# Mutating a nanobody against a PIN domain-containing protein

The target was a PIN domain-containing protein, or possibly one domain of it: MKLTLKVETADTAYEVVTNLYVIILWERKYKRKASDMAAGIGVEDLAFMAYEASKLNKIVVPADFDSFVKGLTNIEVVDTEAVNPT

The starting nanobody, numbered sequentially along its chain: DVQLVESGGGLVQPGGSLRLSCAASGRTSSIKAMGWFRQAPGKEREFVVAIDWDGIIYDAVSLEGRFTISRDNAKNTVYLQINSLRPEDTAVYYCASSDRRGFGGASGFDGVDYWGQGTLVTVSS

Computed backbone of the complex, before any changes:
Amino acid sequence: MKLTLKVETADTAYEVVTNLYVIILWERKYKRKASDMAAGIGVEDLAFMAYEASKLNKIVVPADFDSFVKGLTNIEVVDTEAVNPT
Amino acid sequence: DVQLVESGGGLVQPGGSLRLSCAASGRTSSIKAMGWFRQAPGKEREFVVAIDWDGIIYDAVSLEGRFTISRDNAKNTVYLQINSLRPEDTAVYYCASSDRRGFGGASGFDGVDYWGQGTLVTVSS
């Protein structure tokens, strides 16, 4: 399973892609199954997955999740297919 | 232009502590974040820690919270407190500034606008 997430803050915008590890961290944290995402996924779910994926990709993000969330101006899913960066 | 001057590097024993400082001068009004990178011998320069002008702290996950950044209220100087020093912390430590919070969300040094000269920290028994 792979989600591409667009993350926007006051000063930057970037895309990050989840992997299995990030999805497993999310399942552990929120006690949800990845198969249940079609039933609905909240903004916090997207923010958590983006935060953990950002850390894995060595993107400079705040030291804790709440600070990351406080800095978000937008977050959205940019389709489940691989995004061409051109 | 912005000039960054580091100080406080030196030789320390394992388990010790060290405090680095970085003073910014020049056109400092554009700075929105300052922080620290390091480059160990034979390794790539890596992000350590940063603070933005709203007080949000950014750190590298692998450093286990042993590195603490603070900012002078005058907004032109940041400090790096390094605790529980280990031999693998031996590196040249570079001050960095960015006109974007979080260094633009870019990985590594792509979001850095200005670099200091570096200060050497050596950890040996």
């Amino acid at each position: 399973m792979k989600l591409t997430l667009k993350v926007e803050t006051a000063d930057t915008a970037y895309e990050v892609v989840t992997n299995l590890y990030v999805i497993i961290l999310w399942e552990r944290k929120y006690k949800r199954k990845a198969s249940d995402m079609a039933a609905g996924i909240g903004v916090e779910d997207l923010a958590f997955m983006a935060y953990e994926a950002s850390k894995l990709n060595k993107i400079v993000v705040p030291a804790d999740f709440d600070s990351f969330v406080k800095g978000l101006t937008n977050i959205e899913v940019v389709d489940t297919e691989a995004v061409n960066p051109t | 232009d912005v000039q960054l001057v580091e100080s406080g590097g030196g030789l320390v024993q394992p388990g010790g502590s060290l405090r680095l400082s970085c003073a910014a001068s020049g056109r400092t009004s554009s700075i929105k974040a300052m922080g620290w990178f390091r480059q160990a011998p034979g390794k790539e320069r890596e992000f350590v820690v940063a603070i933005d002008w709203d007080g949000i702290i950014y750190d590298a996950v692998s450093l286990e919270g042993r590195f603490t950044i603070s900012r002078d209220n005058a907004k032109n100087t940041v400090y790096l407190q390094i605790n529980s020093l280990r031999p693998e912390d031996t590196a040249v430590y570079y001050c960095a500034s960015s006109d974007r919070r979080g260094f633009g969300g870019a990985s590594g040094f792509d979001g850095v606008d200005y670099w200091g000269q570096g200060t050497l920290v050596t950890v040996s028994s």

None of these binders was made or assayed, so every structure and binding effect is a computed prediction.

## The CDR2 and CDR3 loops

The Tyr58Phe mutant was predicted to bind less avidly than the starting design. In the binder's CDR2, Tyr58 had rested against target Val60, Val61 and Pro62, a nonpolar stretch well suited to an aromatic ring. Phenylalanine kept the ring and lacked only the hydroxyl, yet the candidate could not be placed reliably on the target. The hydroxyl apparently mattered, although the contacts did not show why.

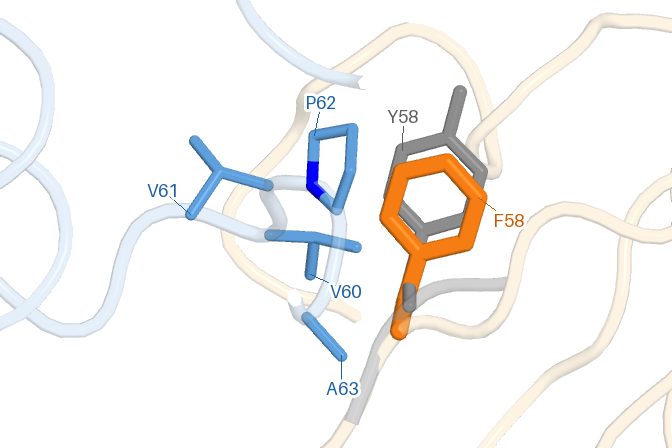
Tyr58Phe, with the old side chain in gray, the new one in orange, and target Val60, Val61, Pro62 and Ala63 in blue. The close-ups each come from a single predicted structure, whose polar contacts are dashed; the text goes by what most predictions agree on, which may be fewer bonds.

Once Ala106Pro was in the sequence, predicted affinity was higher. This CDR3 alanine had only grazed target Ile59 and Val60, whereas proline lay against target Tyr14. Binder Gly105 gained a main-chain hydrogen bond with target Val60, and binder Ile57 settled against target Ala63. In exchange, binder Arg101 lost its salt bridge to target Asp11, and binder Gly104 its backbone hydrogen bond to target Thr12. Proline stiffens loops and pairs well with aromatic rings, which may have outweighed those losses. This candidate became the working design.

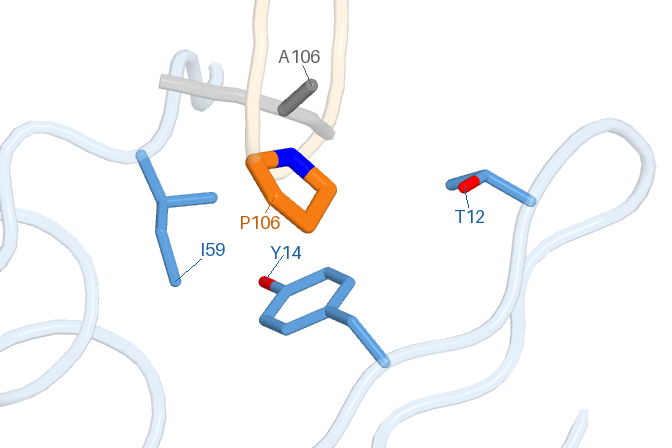
Ala106Pro beside target Thr12, Tyr14 and Ile59.

For Asp59Trp, modelled binding showed a loss relative to the working design. The CDR2 aspartate had made glancing contact with target Val61 and Ala63, and tryptophan pressed more fully on Ala63. That closer contact did not explain the loss, and the mutation was set aside.

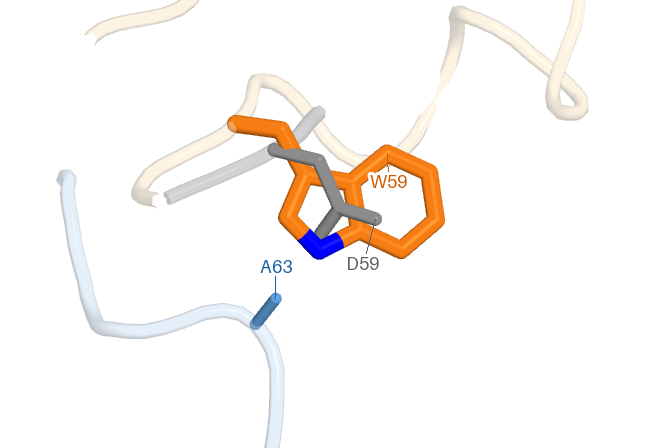
Asp59Trp beside target Ala63.

Tyr58Gln made predicted binding much weaker. The binder gave up the ring that had covered target Val60, Val61 and Pro62, and no dependable arrangement of the complex emerged. A flexible, polar amide was probably a poor substitute on this nonpolar surface.

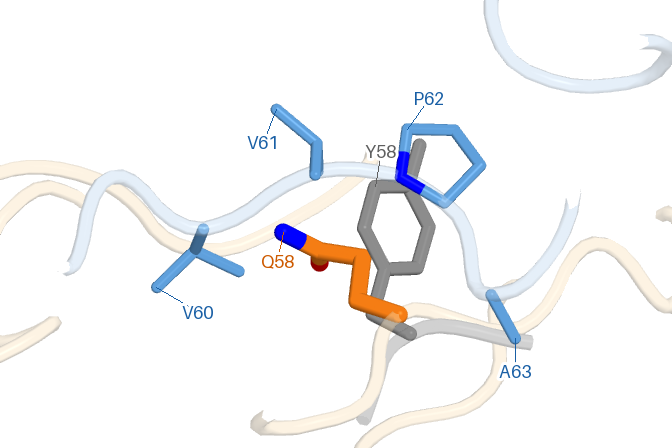
Tyr58Gln laid onto the earlier design's pose, with target Val60, Val61, Pro62 and Ala63.

The Phe103Tyr mutant was expected to bind far less avidly than the working design. Phe103, in the binder's CDR3, had only brushed target Val60, yet adding a hydroxyl left the binding geometry uncertain. So light a contact could not account for the effect, and the phenylalanine may instead have helped to shape its own loop.

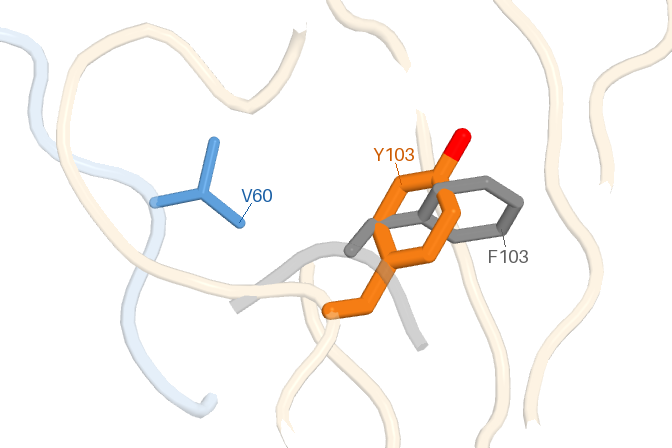
Phe103Tyr beside target Val60.

With Ile57Trp in place, computed affinity was lower. At this CDR2 position, both residues lay against target Ala63 and formed a main-chain hydrogen bond with it. The unchanged contacts left the loss unexplained, though the bulky indole may have been harder to accommodate.

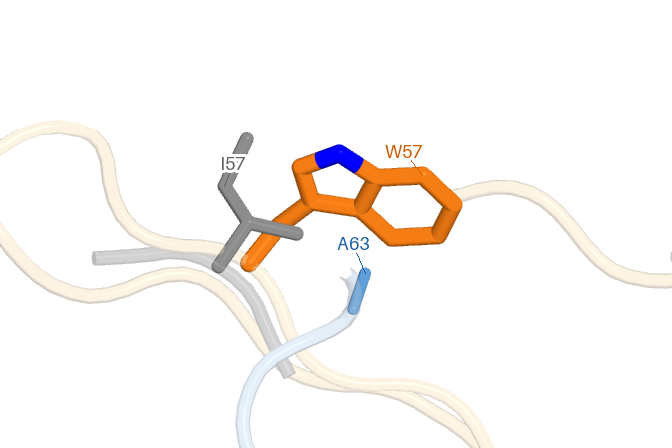
Ile57Trp beside target Ala63.

## Around target Val60

Predicted binding of the Gly105Glu variant fell far below that of the working design. The CDR3 glycine had bonded backbone to backbone with target Val60, but the glutamate candidate had no reliable placement. One plausible cause was the arrival of a negative charge in a loop close to target Asp11.

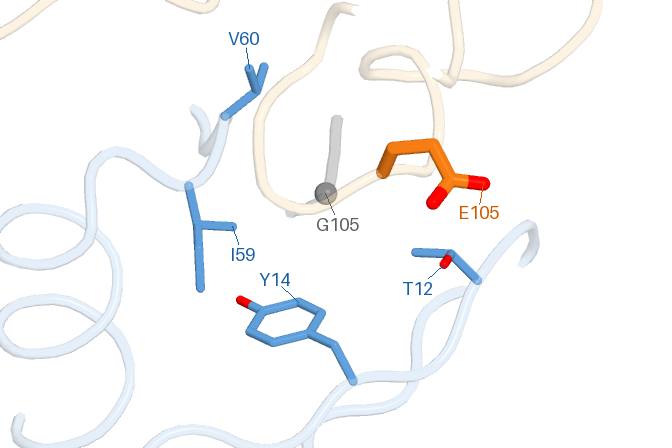
Gly105Glu among target Thr12, Tyr14, Ile59 and Val60.

Phe103Ile made modelled binding much weaker. Like phenylalanine, isoleucine scarcely reached target Val60, but binder Arg101 no longer rested on target Asp11. Since neither an aromatic nor an aliphatic replacement had served, CDR3 probably depended on the particular shape of phenylalanine.

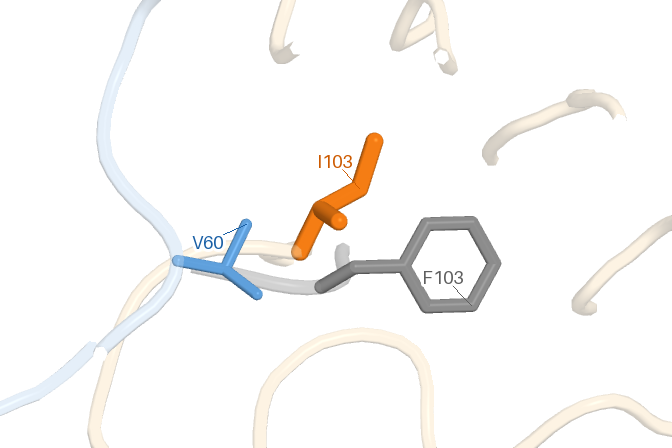
Phe103Ile beside target Val60.

The Tyr58Arg mutant was predicted to bind far less avidly than the working design. A long, charged side chain replaced the ring on target Val60, Val61 and Pro62, and the complex could not be modelled with confidence. Arginine and glutamine both brought large losses where phenylalanine had brought a smaller one, suggesting that the ring supplied part of tyrosine's value.

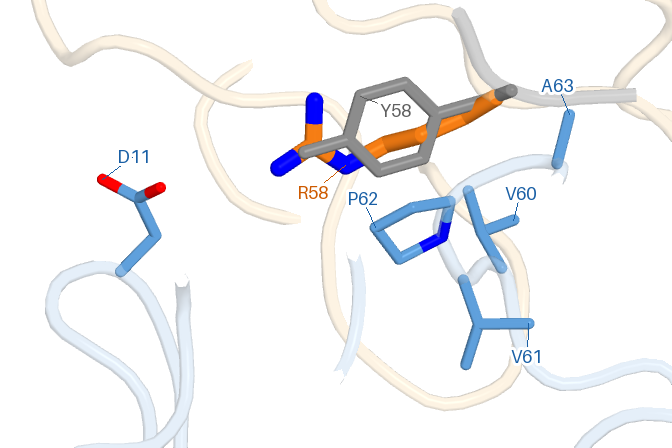
Tyr58Arg with target Asp11, Val60, Val61, Pro62 and Ala63.

Once Gly105His was introduced, predicted affinity was higher. Glycine had offered only its main-chain bond to target Val60. Histidine nestled against target Thr9, Asp11, Thr12 and Tyr14, and formed hydrogen bonds to Thr9 and the Val60 backbone. The backbone of binder Phe103 gained a bond to target Asp11, and binder Pro106 a main-chain bond with target Val60, while binder Arg101 ceased to lean on Asp11. Unlike glutamate, a largely neutral imidazole could presumably fill this polar site without repelling the aspartate. The working design now carried Gly105His + Ala106Pro.

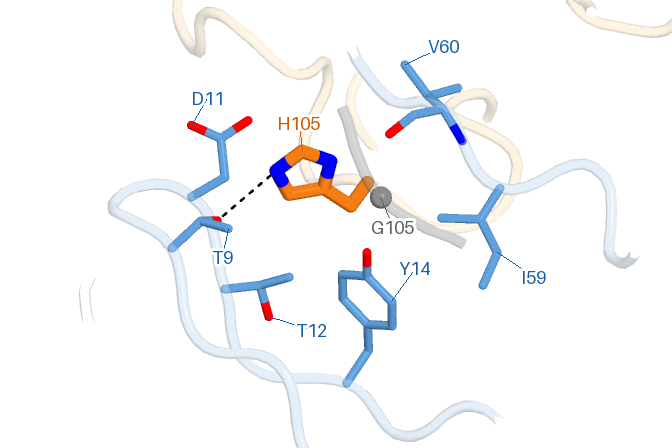
Gly105His among target Thr9, Asp11, Thr12, Tyr14, Ile59 and Val60.

## CDR2 alongside target Ala63

For Ile57Tyr, the computed result was a loss of binding relative to the working design. Tyrosine kept the main-chain bond with target Ala63 and added packing there, and binder Arg101 returned to target Asp11. However, binder Ile56 left target Ser67, and the backbones of binder Gly102 and Phe103 lost their bonds to Asp11. As with tryptophan, a large ring seemed to fit poorly, here perhaps shifting the wider interface.

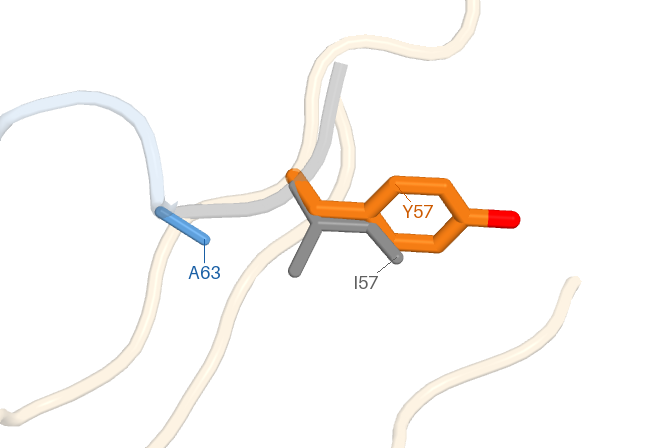
Ile57Tyr beside target Ala63.

Asp59Trp, tried again in the newer working design, made essentially no difference to predicted binding. Both residues rested on target Ala63, and tryptophan added a main-chain hydrogen bond with target Val61 to no evident benefit. The mutation had been unfavorable earlier, so its effect appeared to depend on the surrounding sequence. It was not kept.

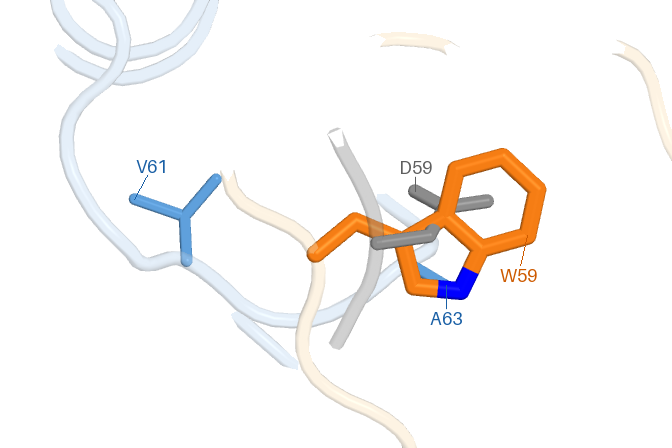
Asp59Trp beside target Val61 and Ala63.

The Ile57Thr mutant was expected to bind about as well as the working design. The hydrogen bond with target Ala63 persisted, as it involved only main-chain atoms. Threonine and isoleucine are both compact and beta-branched, so shape may have mattered more than polarity here. The working design retained isoleucine.

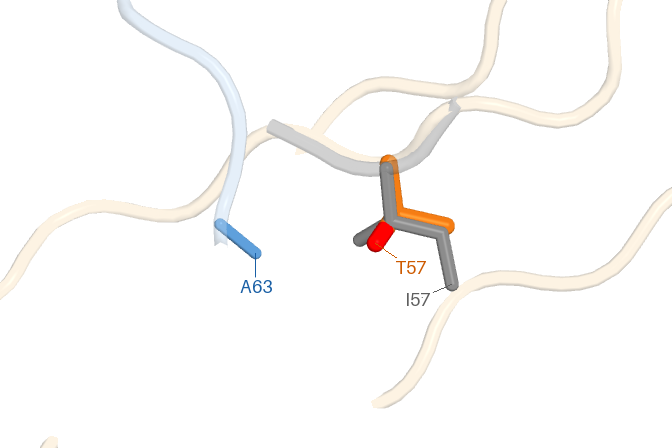
Ile57Thr beside target Ala63.

With Asp59Thr in the sequence, modelled affinity was higher. Threonine preserved the contact with target Ala63 and gained a main-chain bond with target Val61. In the binder's framework, Ala60 came to rest on target Lys58 and Val60, while binder Val61 parted from target Lys55. Tryptophan had made the same main-chain bond without a gain, so the advantage may have come from the smaller threonine letting its neighbor settle onto the target. Asp59Thr joined the working design.

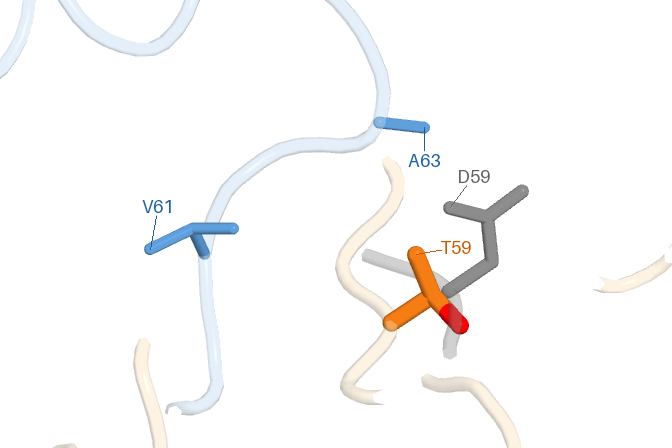
Asp59Thr beside target Val61 and Ala63.

## CDR3 and its neighboring loops

Computed binding of the Gly104Gln variant showed a large loss against the working design. The backbone of this CDR3 glycine had been hydrogen-bonded to target Asp11, and with glutamine no trustworthy complex was found. Glycine permits tight turns and close approaches, either of which a side chain might have prevented.

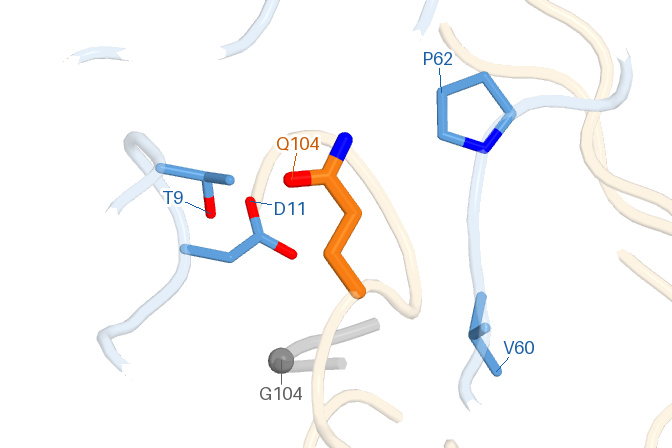
Gly104Gln laid onto the earlier design's pose, with target Thr9, Asp11, Val60 and Pro62.

The reversion His105Gly made predicted binding much weaker. Histidine's packing against target Thr9, Asp11, Thr12 and Tyr14 disappeared along with its hydrogen bonds, leaving a glycine that merely skimmed target Thr12 and Val60. Binder Phe103 and Gly104 also lost their backbone bonds to target Asp11. Histidine thus appeared both to grip the target and to position the adjoining loop.

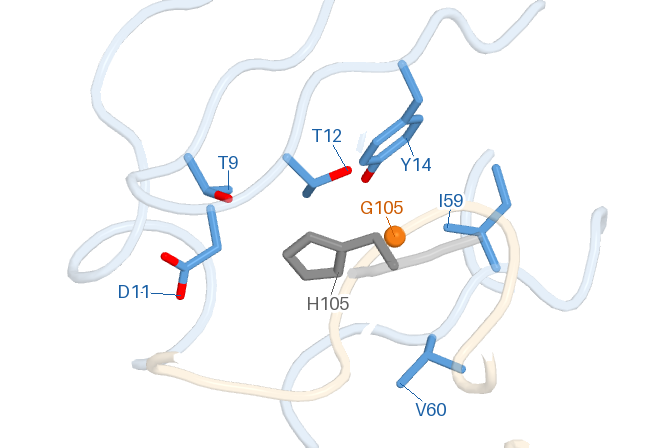
His105Gly among target Thr9, Asp11, Thr12, Tyr14, Ile59 and Val60.

The Gly108Pro mutant was expected to bind far less avidly than the working design. This CDR3 glycine had made only marginal contact with target Val60, and the proline candidate could not be positioned with any certainty. The rigidity that suited binder position 106 may here have forbidden a conformation the loop needed.

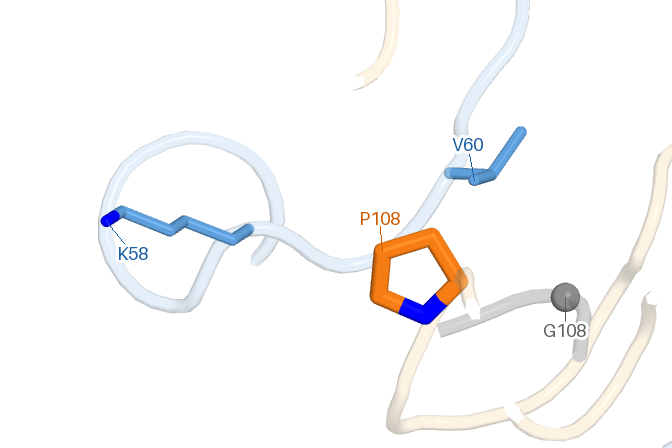
Gly108Pro beside target Lys58 and Val60.

Once Lys32Arg was present, predicted affinity was lower. The CDR1 lysine had formed a salt bridge with target Asp11 in the starting design, but by now neither it nor arginine held a steady target contact. Even so, binder Phe103 and Gly104 lost their backbone bonds to Asp11, and binder His105 its hydrogen bond to target Thr9. The larger guanidinium group may have disturbed CDR3 indirectly.

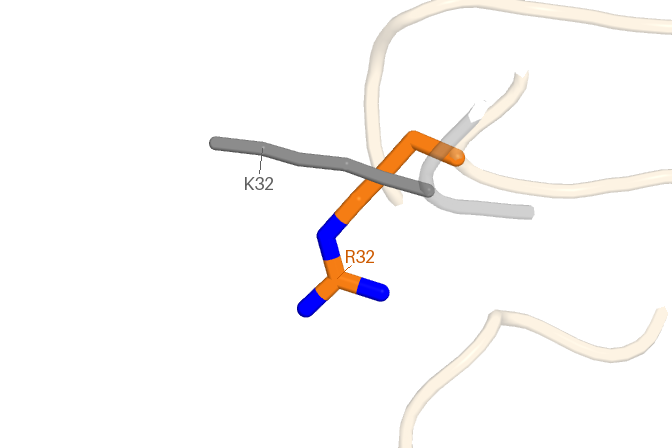
Lys32Arg, with no target residue close enough to be drawn.

For Ile56Thr, modelled binding fell far short of the working design. The CDR2 isoleucine had spanned target Pro62 and Ser67, whereas the shorter threonine reached only Pro62. Binder Arg101 regained contact with target Asp11, but binder Gly102, Phe103 and Gly104 all lost their backbone bonds to it. Nonpolar bulk in CDR2 therefore seemed to help hold CDR3 in register.

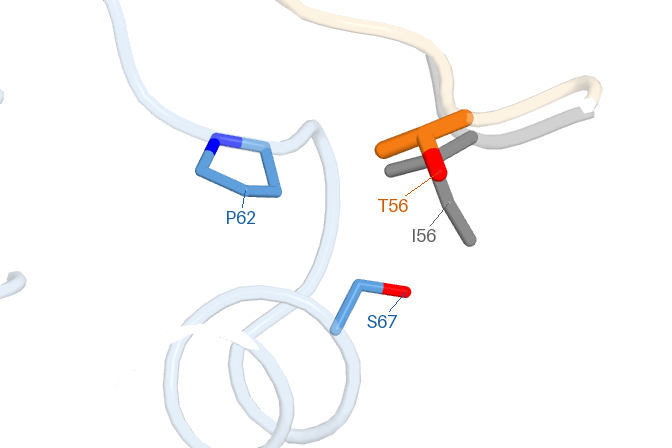
Ile56Thr beside target Pro62 and Ser67.

## The whole interface

The best design carried Asp59Thr + Gly105His + Ala106Pro: DVQLVESGGGLVQPGGSLRLSCAASGRTSSIKAMGWFRQAPGKEREFVVAIDWDGIIYTAVSLEGRFTISRDNAKNTVYLQINSLRPEDTAVYYCASSDRRGFGHPSGFDGVDYWGQGTLVTVSS

It was predicted to bind far better than the starting design, although confidence in its modelled interface was only moderate.

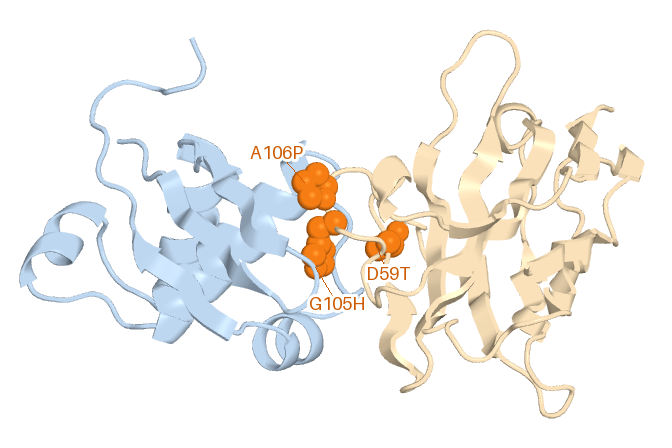
The final complex, with the target in pale blue, the binder in pale orange and the side chains that differ from the start as orange spheres.

The predictions favored a binder that covered target Val60 through Ala63 with nonpolar packing and main-chain hydrogen bonds. On the binder, this meant tyrosine at 58, isoleucine at 56, a compact branched residue at 57 and threonine at 59. Framework Phe47 and Ala60 added packing but were never varied.

Against target Thr9, Asp11, Thr12 and Tyr14, the predictions favored a hydrogen-bonding histidine ring at binder position 105, followed by proline. Binder Arg100 bonded to the backbone of target Asp11, which also engaged the main chain of binder Gly102 through Gly104. Binder Phe103, Gly104, Gly108 and Lys32 were best left unchanged, probably because they supported the shape of CDR3.

The predictions disfavored large aromatic residues at binder position 57, a shorter polar residue at 56, glutamate or glycine at 105, and every replacement tried for Tyr58. Even conservative mutations with little or no target contact could lower predicted affinity.